Student: The target is the phosphocarrier protein HPr from Paenibacillus: MQKTFKITSEDGIHARPATALVNTANKFKSEVFAESGGRKVTMKSILGVLSFGLEPGDTITFLASGEDEAEVMAALEDIMVKEGLGDLHE

The starting design is a 90-residue minibinder: MSMYERIAERVIEDFGISEEDYEQAKKIAAKYPDKIENPSSEEIINLVKKDLRKLGSESIAKLSDDELNSFAEVVVYVKAEEMKEAAANQ

Predicted structure:
């Protein structure tokens, strides 16, 4: 299952919201990856998420695979919207 | 500068961690050379977190558990990369 978000935050995904995303991904059994600019990284580590250097207008795709993939994707989407990081892009 | 050091600089800035506390954190990670060879393991990250809490630093004490986990993970990877580079130059 995957969803793509368009970044709207001027600061991209900074350490505090990145920590929230990573912590949330770690609560679920599914494997979770993020993809942007041709790079794919696990969302269960802060290092990958912070490596992207995202700017407004960039896209990031979350990929979840496992028995709770719908639940983790919904939780990640909630953070993206609630923290003002980005909006669902398709 | 390594990708991990660049990420660490963003994390210490975003979390308000002093440069001295960051240097102490790297010294803490260096106490576990056998475990740091697998820097993604929860064991080394949790050991570093526990030792960081013992410093009594205000900048560390203000972090949530999740934020401290993110900081510890970044420090472990920075130190692992430093040790890997030192070994390659032997």
């Amino acid at each position: 299952m995957q969803k793509t978000f368009k970044i709207t935050s001027e600061d991209g995904i900074h350490a505090r919201p990145a920590t929230a995303l990573v912590n949330t991904a770690n609560k679920f059994k599914s494997e979770v990856f993020a993809e942007s600019g041709g790079r794919k990284v696990t969302m269960k580590s802060i290092l990958g998420v912070l490596s992207f250097g995202l700017e407004p207008g960039d896209t990031i795709t979350f990929l979840a695979s496992g028995e709770d993939e719908a639940e983790v994707m919904a939780a990640l989407e909630d953070i993206m919207v609630k923290e003002g990081l980005g909006d669902l892009h398709e | 500068m390594s990708m991990y050091e660049r990420i660490a600089e963003r994390v210490i800035e975003d979390f308000g961690i002093s440069e001295e506390d960051y240097e102490q954190a790297k010294k803490i990670a260096a106490k576990y050379p056998d475990k740091i060879e697998n820097p993604s393991s929860e064991e080394i990250i949790n050991l570093v977190k526990k030792d960081l809490r013992k410093l009594g630093s205000e900048s560390i004490a203000k972090l949530s558990d999740d934020e401290l986990n993110s900081f510890a993970e970044v420090v472990v990877y920075v130190k692992a990369e430093e040790m890997k580079e030192a070994a390659a130059n032997q």

Where do they meet?

Tutor: Binder helices 1 and 5 cover a hydrophobic patch formed by the target's Ile46, Leu47 and Leu50. They also reach a more polar target helix carrying Ala15, Arg16, Thr19 and Asn23. All structures and binding effects here are computed, not measured.

Student: What do the binder mutations Ile7Met, Asp66Leu and Glu73Thr do?

Tutor: Ile7 rests against target Leu47, Leu50 and Ser51, while Asp66 and Glu73 hydrogen-bond to target Asn23 and Ser45, respectively. The mutant is predicted to bind worse. Met7 keeps the same neighbors and binder Asp14 gains a backbone hydrogen bond with target Arg16, but the bonds to Asn23 and Ser45 disappear, which probably costs more. The starting design remains the parent, the best so far, on which each mutant is built.

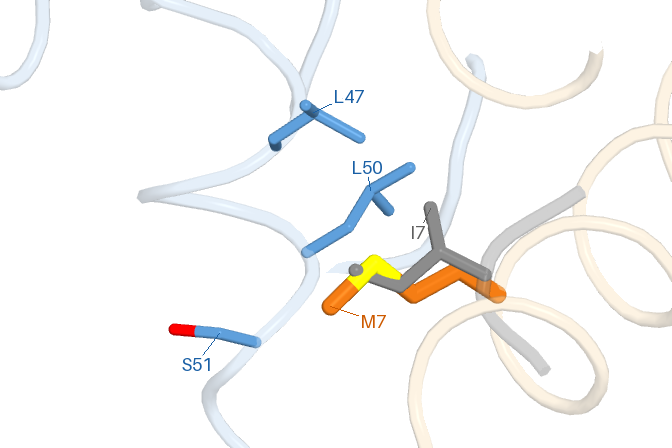
Ile7Met beside target Leu47, Leu50 and Ser51, with the old side chain gray, the new one orange and target residues blue. Only one of the repeated predictions is pictured each time, with dashes for its possible hydrogen bonds; the text follows the consensus of the predictions, so the two can differ.

Student: How about Glu9Arg, Arg10Met, Asp14Glu and Tyr77His?

Tutor: Glu9 has no steady partner, Arg10 and Asp14 bond to the target backbone at Leu50 and Ala15, and Tyr77 leans on target Leu47. Together the mutations are predicted to strengthen binding, making this the parent. Glu14 hydrogen-bonds to target His14 and the backbone of Ala15 and Arg16, while Met10 grazes Leu50 and His77 stays on Leu47. Glutamate's extra methylene may bring its charge closer to the start of the target helix, where exposed backbone amides welcome an acid, though no mutation is isolated here.

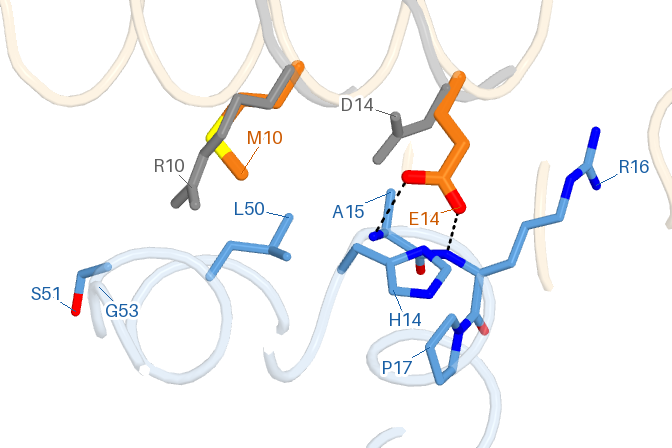
Asp14Glu and Arg10Met, with target His14, Ala15, Arg16 and Leu50.

Student: And Tyr4Trp, Glu14Leu and Phe15Trp?

Tutor: Tyr4 touches target Leu47, Glu14 makes the bonds just described, and Phe15 lies against target Ala15 and Arg16. This set is computed to be strongly unfavorable and is dropped. No reliable bound arrangement emerges, so the new contacts are unknown, but leucine cannot make glutamate's side-chain hydrogen bonds, and the tryptophans may be too large.

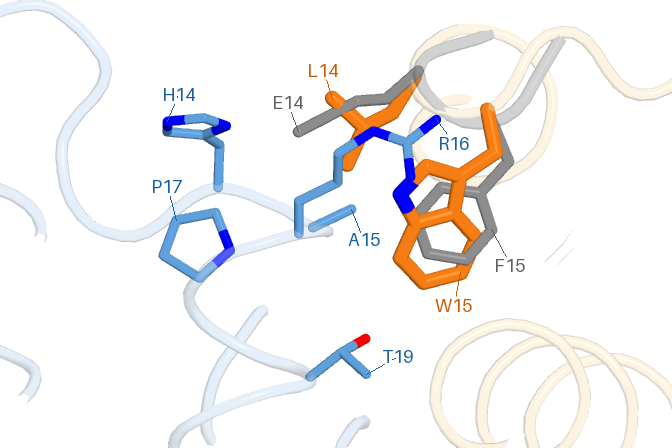
Glu14Leu and Phe15Trp laid onto the parent's pose, near target His14, Ala15 and Arg16.

Student: What happens with Met10Val, Glu14Tyr, Phe15Asp and Ser70Phe?

Tutor: Met10 brushes target Leu50, Glu14 and Phe15 meet target Ala15 and Arg16, and Ser70 hydrogen-bonds to target Thr19 beside Ile46. The mutant is predicted to bind far more weakly, so the parent stays. Its placement is uncertain. Losing both the acid at 14 and the ring at 15 could be responsible, as could crowding at 70.

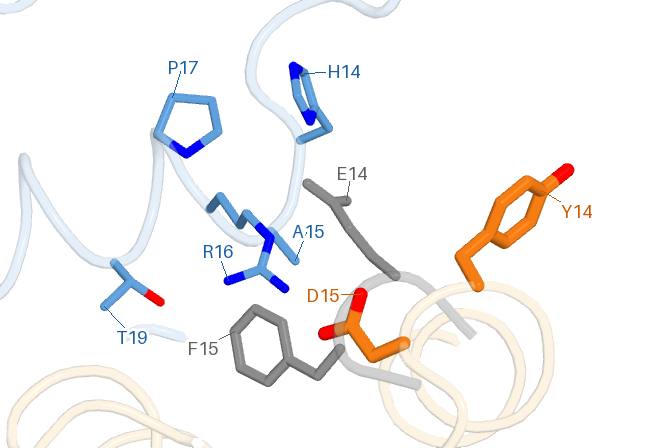
Glu14Tyr and Phe15Asp superimposed on the parent's pose, with target His14, Ala15 and Arg16.

Student: What about Phe15Lys, Asp66Gln and Val74Phe?

Tutor: On the target, Phe15 contacts Ala15 and Arg16, Asp66 bonds to Asn23, and Val74 meets Leu47. These mutations are predicted to weaken binding greatly and are discarded. Without a trustworthy complex, the reasons are guesses: Lys15 may repel target Arg16, and Phe74 may not fit valine's space.

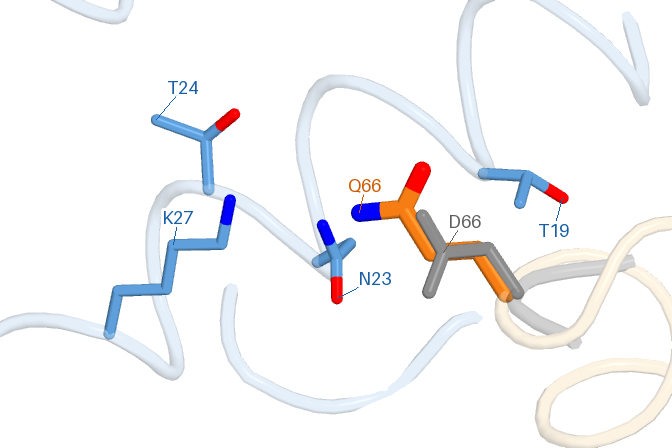
Asp66Gln laid onto the parent's pose, near target Thr19 and Asn23.

Student: What comes of Glu13Asp, Glu37Lys and Glu42Gln?

Tutor: These glutamates, in helix 1, a loop and helix 3, make no lasting target contact. The mutant is predicted to bind more tightly and becomes the parent. The replacements make none either, so contacts do not explain the gain.

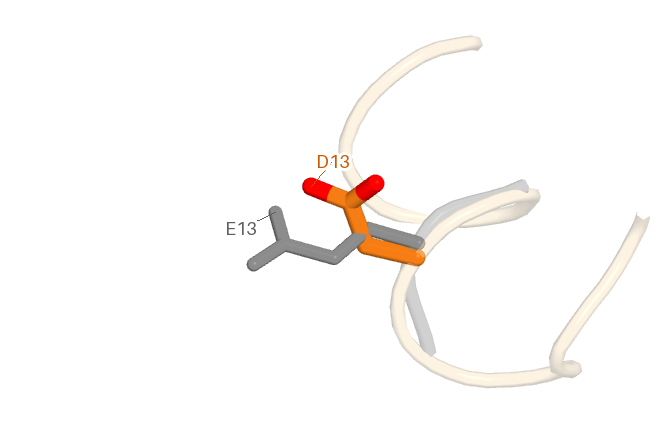
Glu13Asp, with no target residue close enough to draw.

Student: And Met10Trp, Asp66Pro and Val74Ile?

Tutor: Met10 skims target Ala15 and Leu50, Asp66 bonds to target Asn23, and Val74 only just reaches target Ile46 and Leu47. The combination is computed to be unfavorable, and the parent stands. Trp10 settles against target His14 and Leu50, and Ile74 makes fuller contact, but the Asn23 bond goes and binder Ile7 loses Leu47. Those losses, perhaps with helix strain from proline, seem to outweigh the added packing.

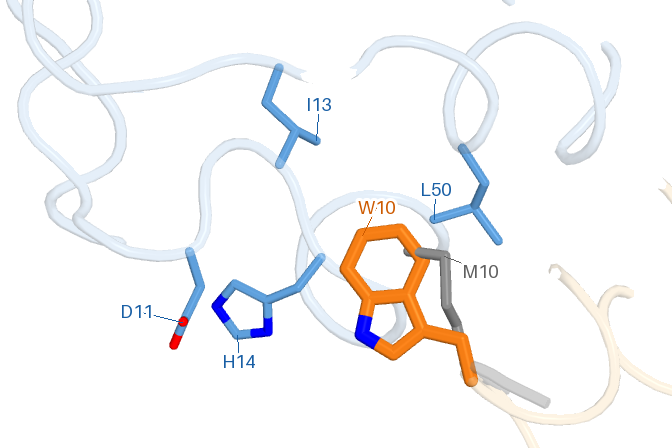
Met10Trp with target Asp11, Ile13, His14 and Leu50.

Student: How do Met10Leu, Ser70Asn and Val74Trp fare?

Tutor: Met10 and Val74 have those same light contacts, and Ser70 sits against target Thr19 and Ile46. This mutant is predicted to bind much worse and is set aside. It cannot be placed with confidence, possibly because larger side chains at 70 and 74 push helix 5 off the target.

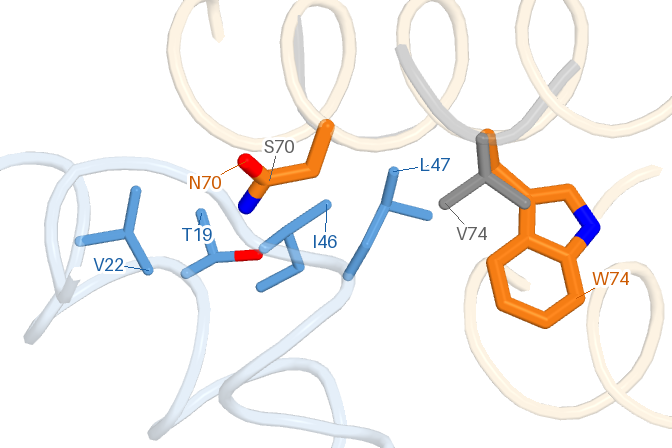
Val74Trp and Ser70Asn overlaid on the parent's pose, with target Thr19, Ile46 and Leu47.

Student: What about Lys27Arg, Val75Ala and Lys84Ala?

Tutor: Lys27 is in helix 2 and the others in helix 5, all without steady target partners. The changes are computed to be favorable and pass into a new parent. The new residues also lack partners. Alanine may stabilize helix 5, but the contacts offer no explanation.

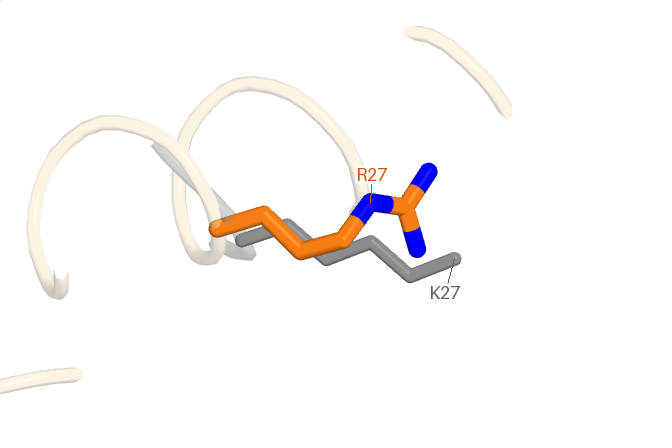
Lys27Arg, with no target residue near enough to show.

Student: And Met1Pro, Asp13Glu and Glu14Asp?

Tutor: Only Glu14 engages the target, at His14, Ala15 and Arg16. The mutant is predicted to bind more weakly and is not kept. Asp14 holds only Ala15, and binder Glu73 loses a hydrogen bond to the backbone of target Ile46. Aspartate's shorter reach is a likely cause, although the other mutations may contribute.

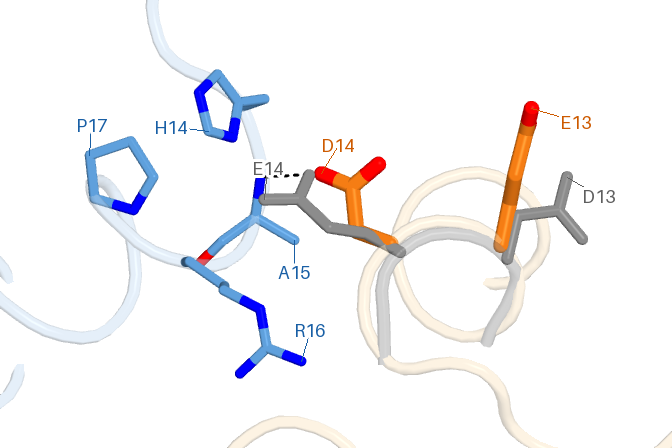
Glu14Asp and Asp13Glu, with target His14, Ala15 and Arg16.

Student: What do Ile7Pro, Glu14Ile and Glu67Lys do?

Tutor: Ile7 covers target Leu47, Leu50 and Ser51, Glu14 caps the target helix, and Glu67 forms a salt bridge with target Arg16. They are predicted to weaken binding severely once mutated this way, so the parent remains. No dependable pose results. Proline may disrupt helix 1, isoleucine cannot replace the cap, and lysine would put a positive charge near Arg16.

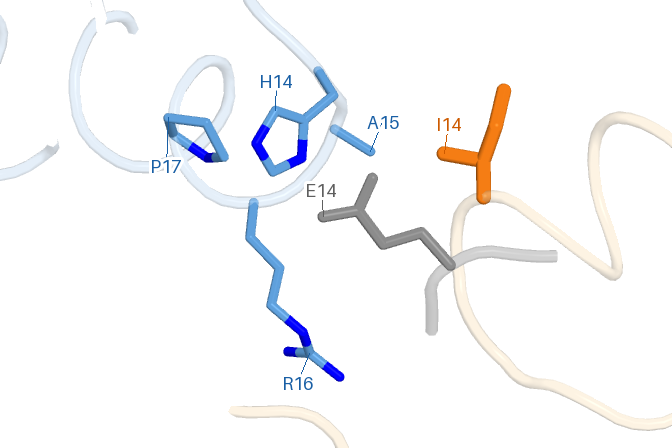
Glu14Ile laid onto the parent's pose, beside target His14, Ala15 and Arg16.

Student: How about Ile7Phe, Phe15Glu and Ser70Tyr?

Tutor: On the target, Ile7 meets the leucines, Phe15 meets Ala15 and Arg16, and Ser70 meets Thr19 and Ile46. The set is computed to be highly unfavorable and goes no further. The binding geometry is unresolved, but rings at 7 and 70 could crowd the interface while position 15 loses its nonpolar surface.

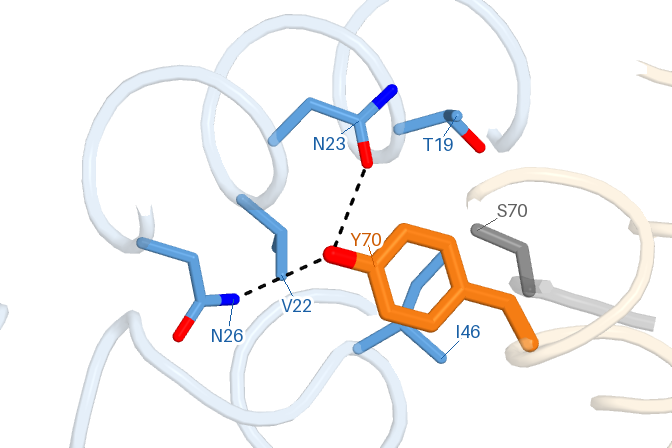
Ser70Tyr among target Thr19, Val22, Asn23 and Ile46.

Student: And Glu14Pro, Asp66Val and Glu73Phe?

Tutor: The old residues hydrogen-bond to target His14, Asn23 and Ser45, respectively, among other contacts. The mutant is predicted to bind far worse, leaving the parent in place. It has no convincing position on the target, plausibly because none of the new side chains can make those bonds.

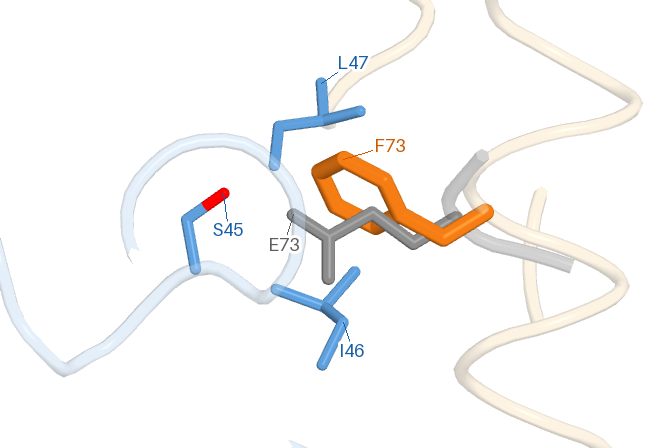
Glu73Phe beside target Ser45, Ile46 and Leu47.

Student: What happens with Met10Arg, Glu14Asp, His77Tyr and Ala84Lys?

Tutor: Met10 now rests on target Leu50, Glu14 caps the target helix, His77 touches target Leu47, and Ala84 has no partner. Restoring these starting residues is predicted to weaken binding greatly, so the parent is retained. Arg10 bonds to the target backbone at Ile13 and Leu50, and Tyr77 keeps Leu47, but Asp14 loses His14 and Arg16, and binder Glu73 loses its Ile46 bond. The drop exceeds that of the earlier Glu14Asp mutant, suggesting that position 10, 77 or 84 also matters.

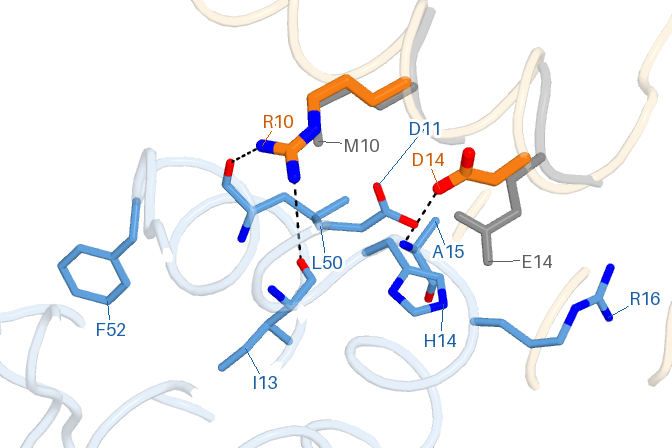
Glu14Asp and Met10Arg, with target Ile13, His14, Ala15, Arg16 and Leu50.

Student: What about Glu14Asp, Phe15Leu and His77Phe?

Tutor: Glu14 and Phe15 share target Ala15 and Arg16, and His77 lies on target Leu47. This mutant is predicted to bind much more weakly and is dropped. Asp14 still touches target His14 but bonds only to Ala15, Leu15 reaches only Arg16, and Phe77 keeps Leu47. Binder Tyr4 loses Leu47 and Glu73 its Ile46 bond, so shortening residues 14 and 15 may unsettle the wider interface.

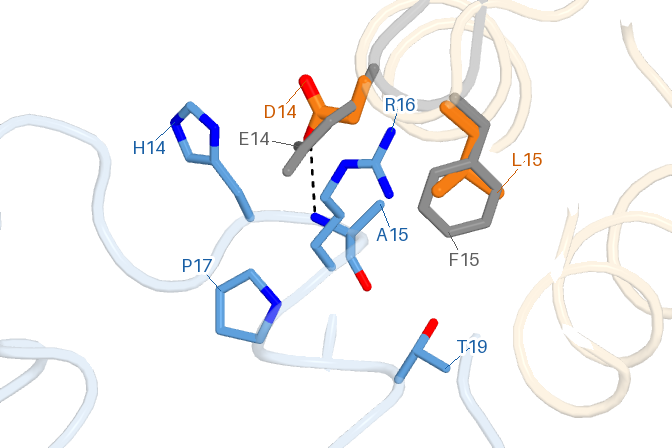
Glu14Asp and Phe15Leu near target His14, Ala15, Arg16 and Thr19.

Student: And Asp34Glu, Ile36Leu and Glu58Ala?

Tutor: The first two lie in a loop and Glu58 in helix 4, none in steady contact with the target. The mutant is predicted to bind about as well as the parent, which is kept. The replacements stay off the interface too, consistent with that result.

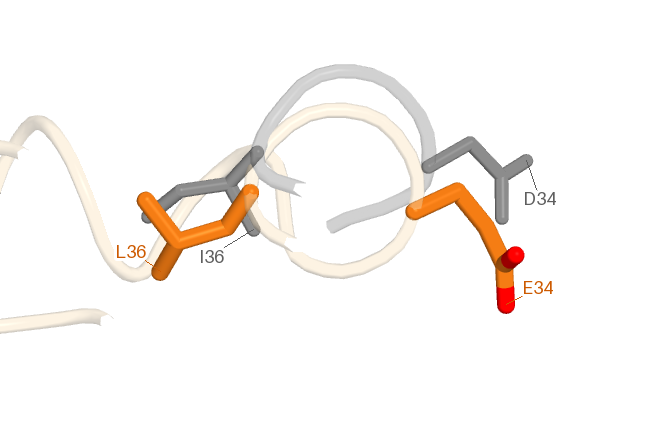
Asp34Glu and Ile36Leu, with no target residue within drawing range.

Student: How do Met3Arg, Asp66Leu, Glu67Asp and Glu73Arg fare?

Tutor: Met3 grazes target Ser51, Asp66 bonds to target Asn23, Glu67 pairs with target Arg16, and Glu73 bonds to target Ser45 and Ile46. The combination is computed to be very unfavorable and is not adopted. Asp67 preserves the salt bridge, but Leu66 and Arg73 make no such hydrogen bonds, merely touching Asn23 and Leu47. Binder Ser70 loses its packing against Thr19, and Arg3 approaches target Arg39. Lost bonds and charge repulsion probably both contribute.

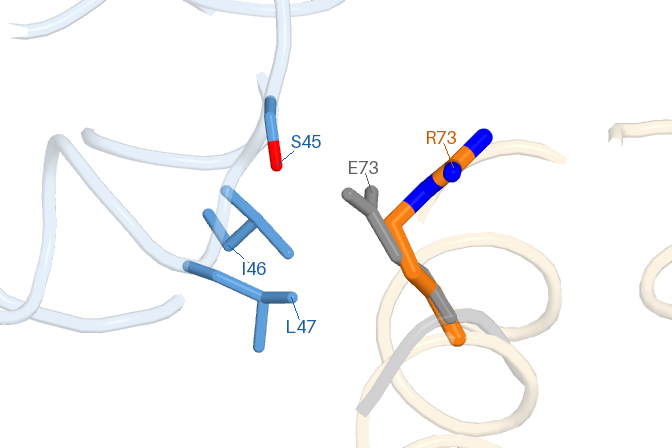
Glu73Arg beside target Ser45, Ile46 and Leu47.

Student: Which design is best overall?

Tutor: The current parent, which is predicted to bind far better than the start and has a confidently modelled interface. It carries Glu9Arg, Arg10Met, Glu13Asp, Asp14Glu, Lys27Arg, Glu37Lys, Glu42Gln, Val75Ala, Tyr77His and Lys84Ala.

Its sequence is: MSMYERIARMVIDEFGISEEDYEQAKRIAAKYPDKIKNPSSQEIINLVKKDLRKLGSESIAKLSDDELNSFAEVAVHVKAEEMAEAAANQ

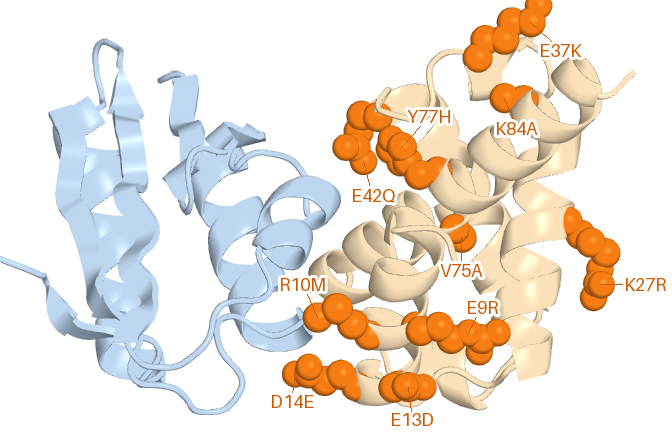
The final complex, with the target pale blue, the binder pale orange and side chains that differ from the start as orange spheres.

Student: So what does this target want from a binder?

Tutor: The predictions favor a covered hydrophobic patch with well-placed polar groups around it. Binder Tyr4, Ile7, Met10, Val74 and His77 supply aliphatic or ring surfaces for target Leu47 and Leu50, and Phe15 lays a ring against target Ala15 and Arg16. At binder position 14, they favor glutamate, long enough to bond to both target His14 and the start of the adjoining helix. On helix 5, they favor a small polar Ser70 for target Thr19, and acids at 66, 67 and 73 for target Asn23, Arg16 and Ser45.

They disfavor trading those acids for nonpolar or basic residues, adding bulk at 70 or 74, putting proline in the contact helices, and bringing positive charge near the target's arginines. Positions outside the interface can also improve predicted binding. Because the mutations always come in groups, each single-position preference remains an inference.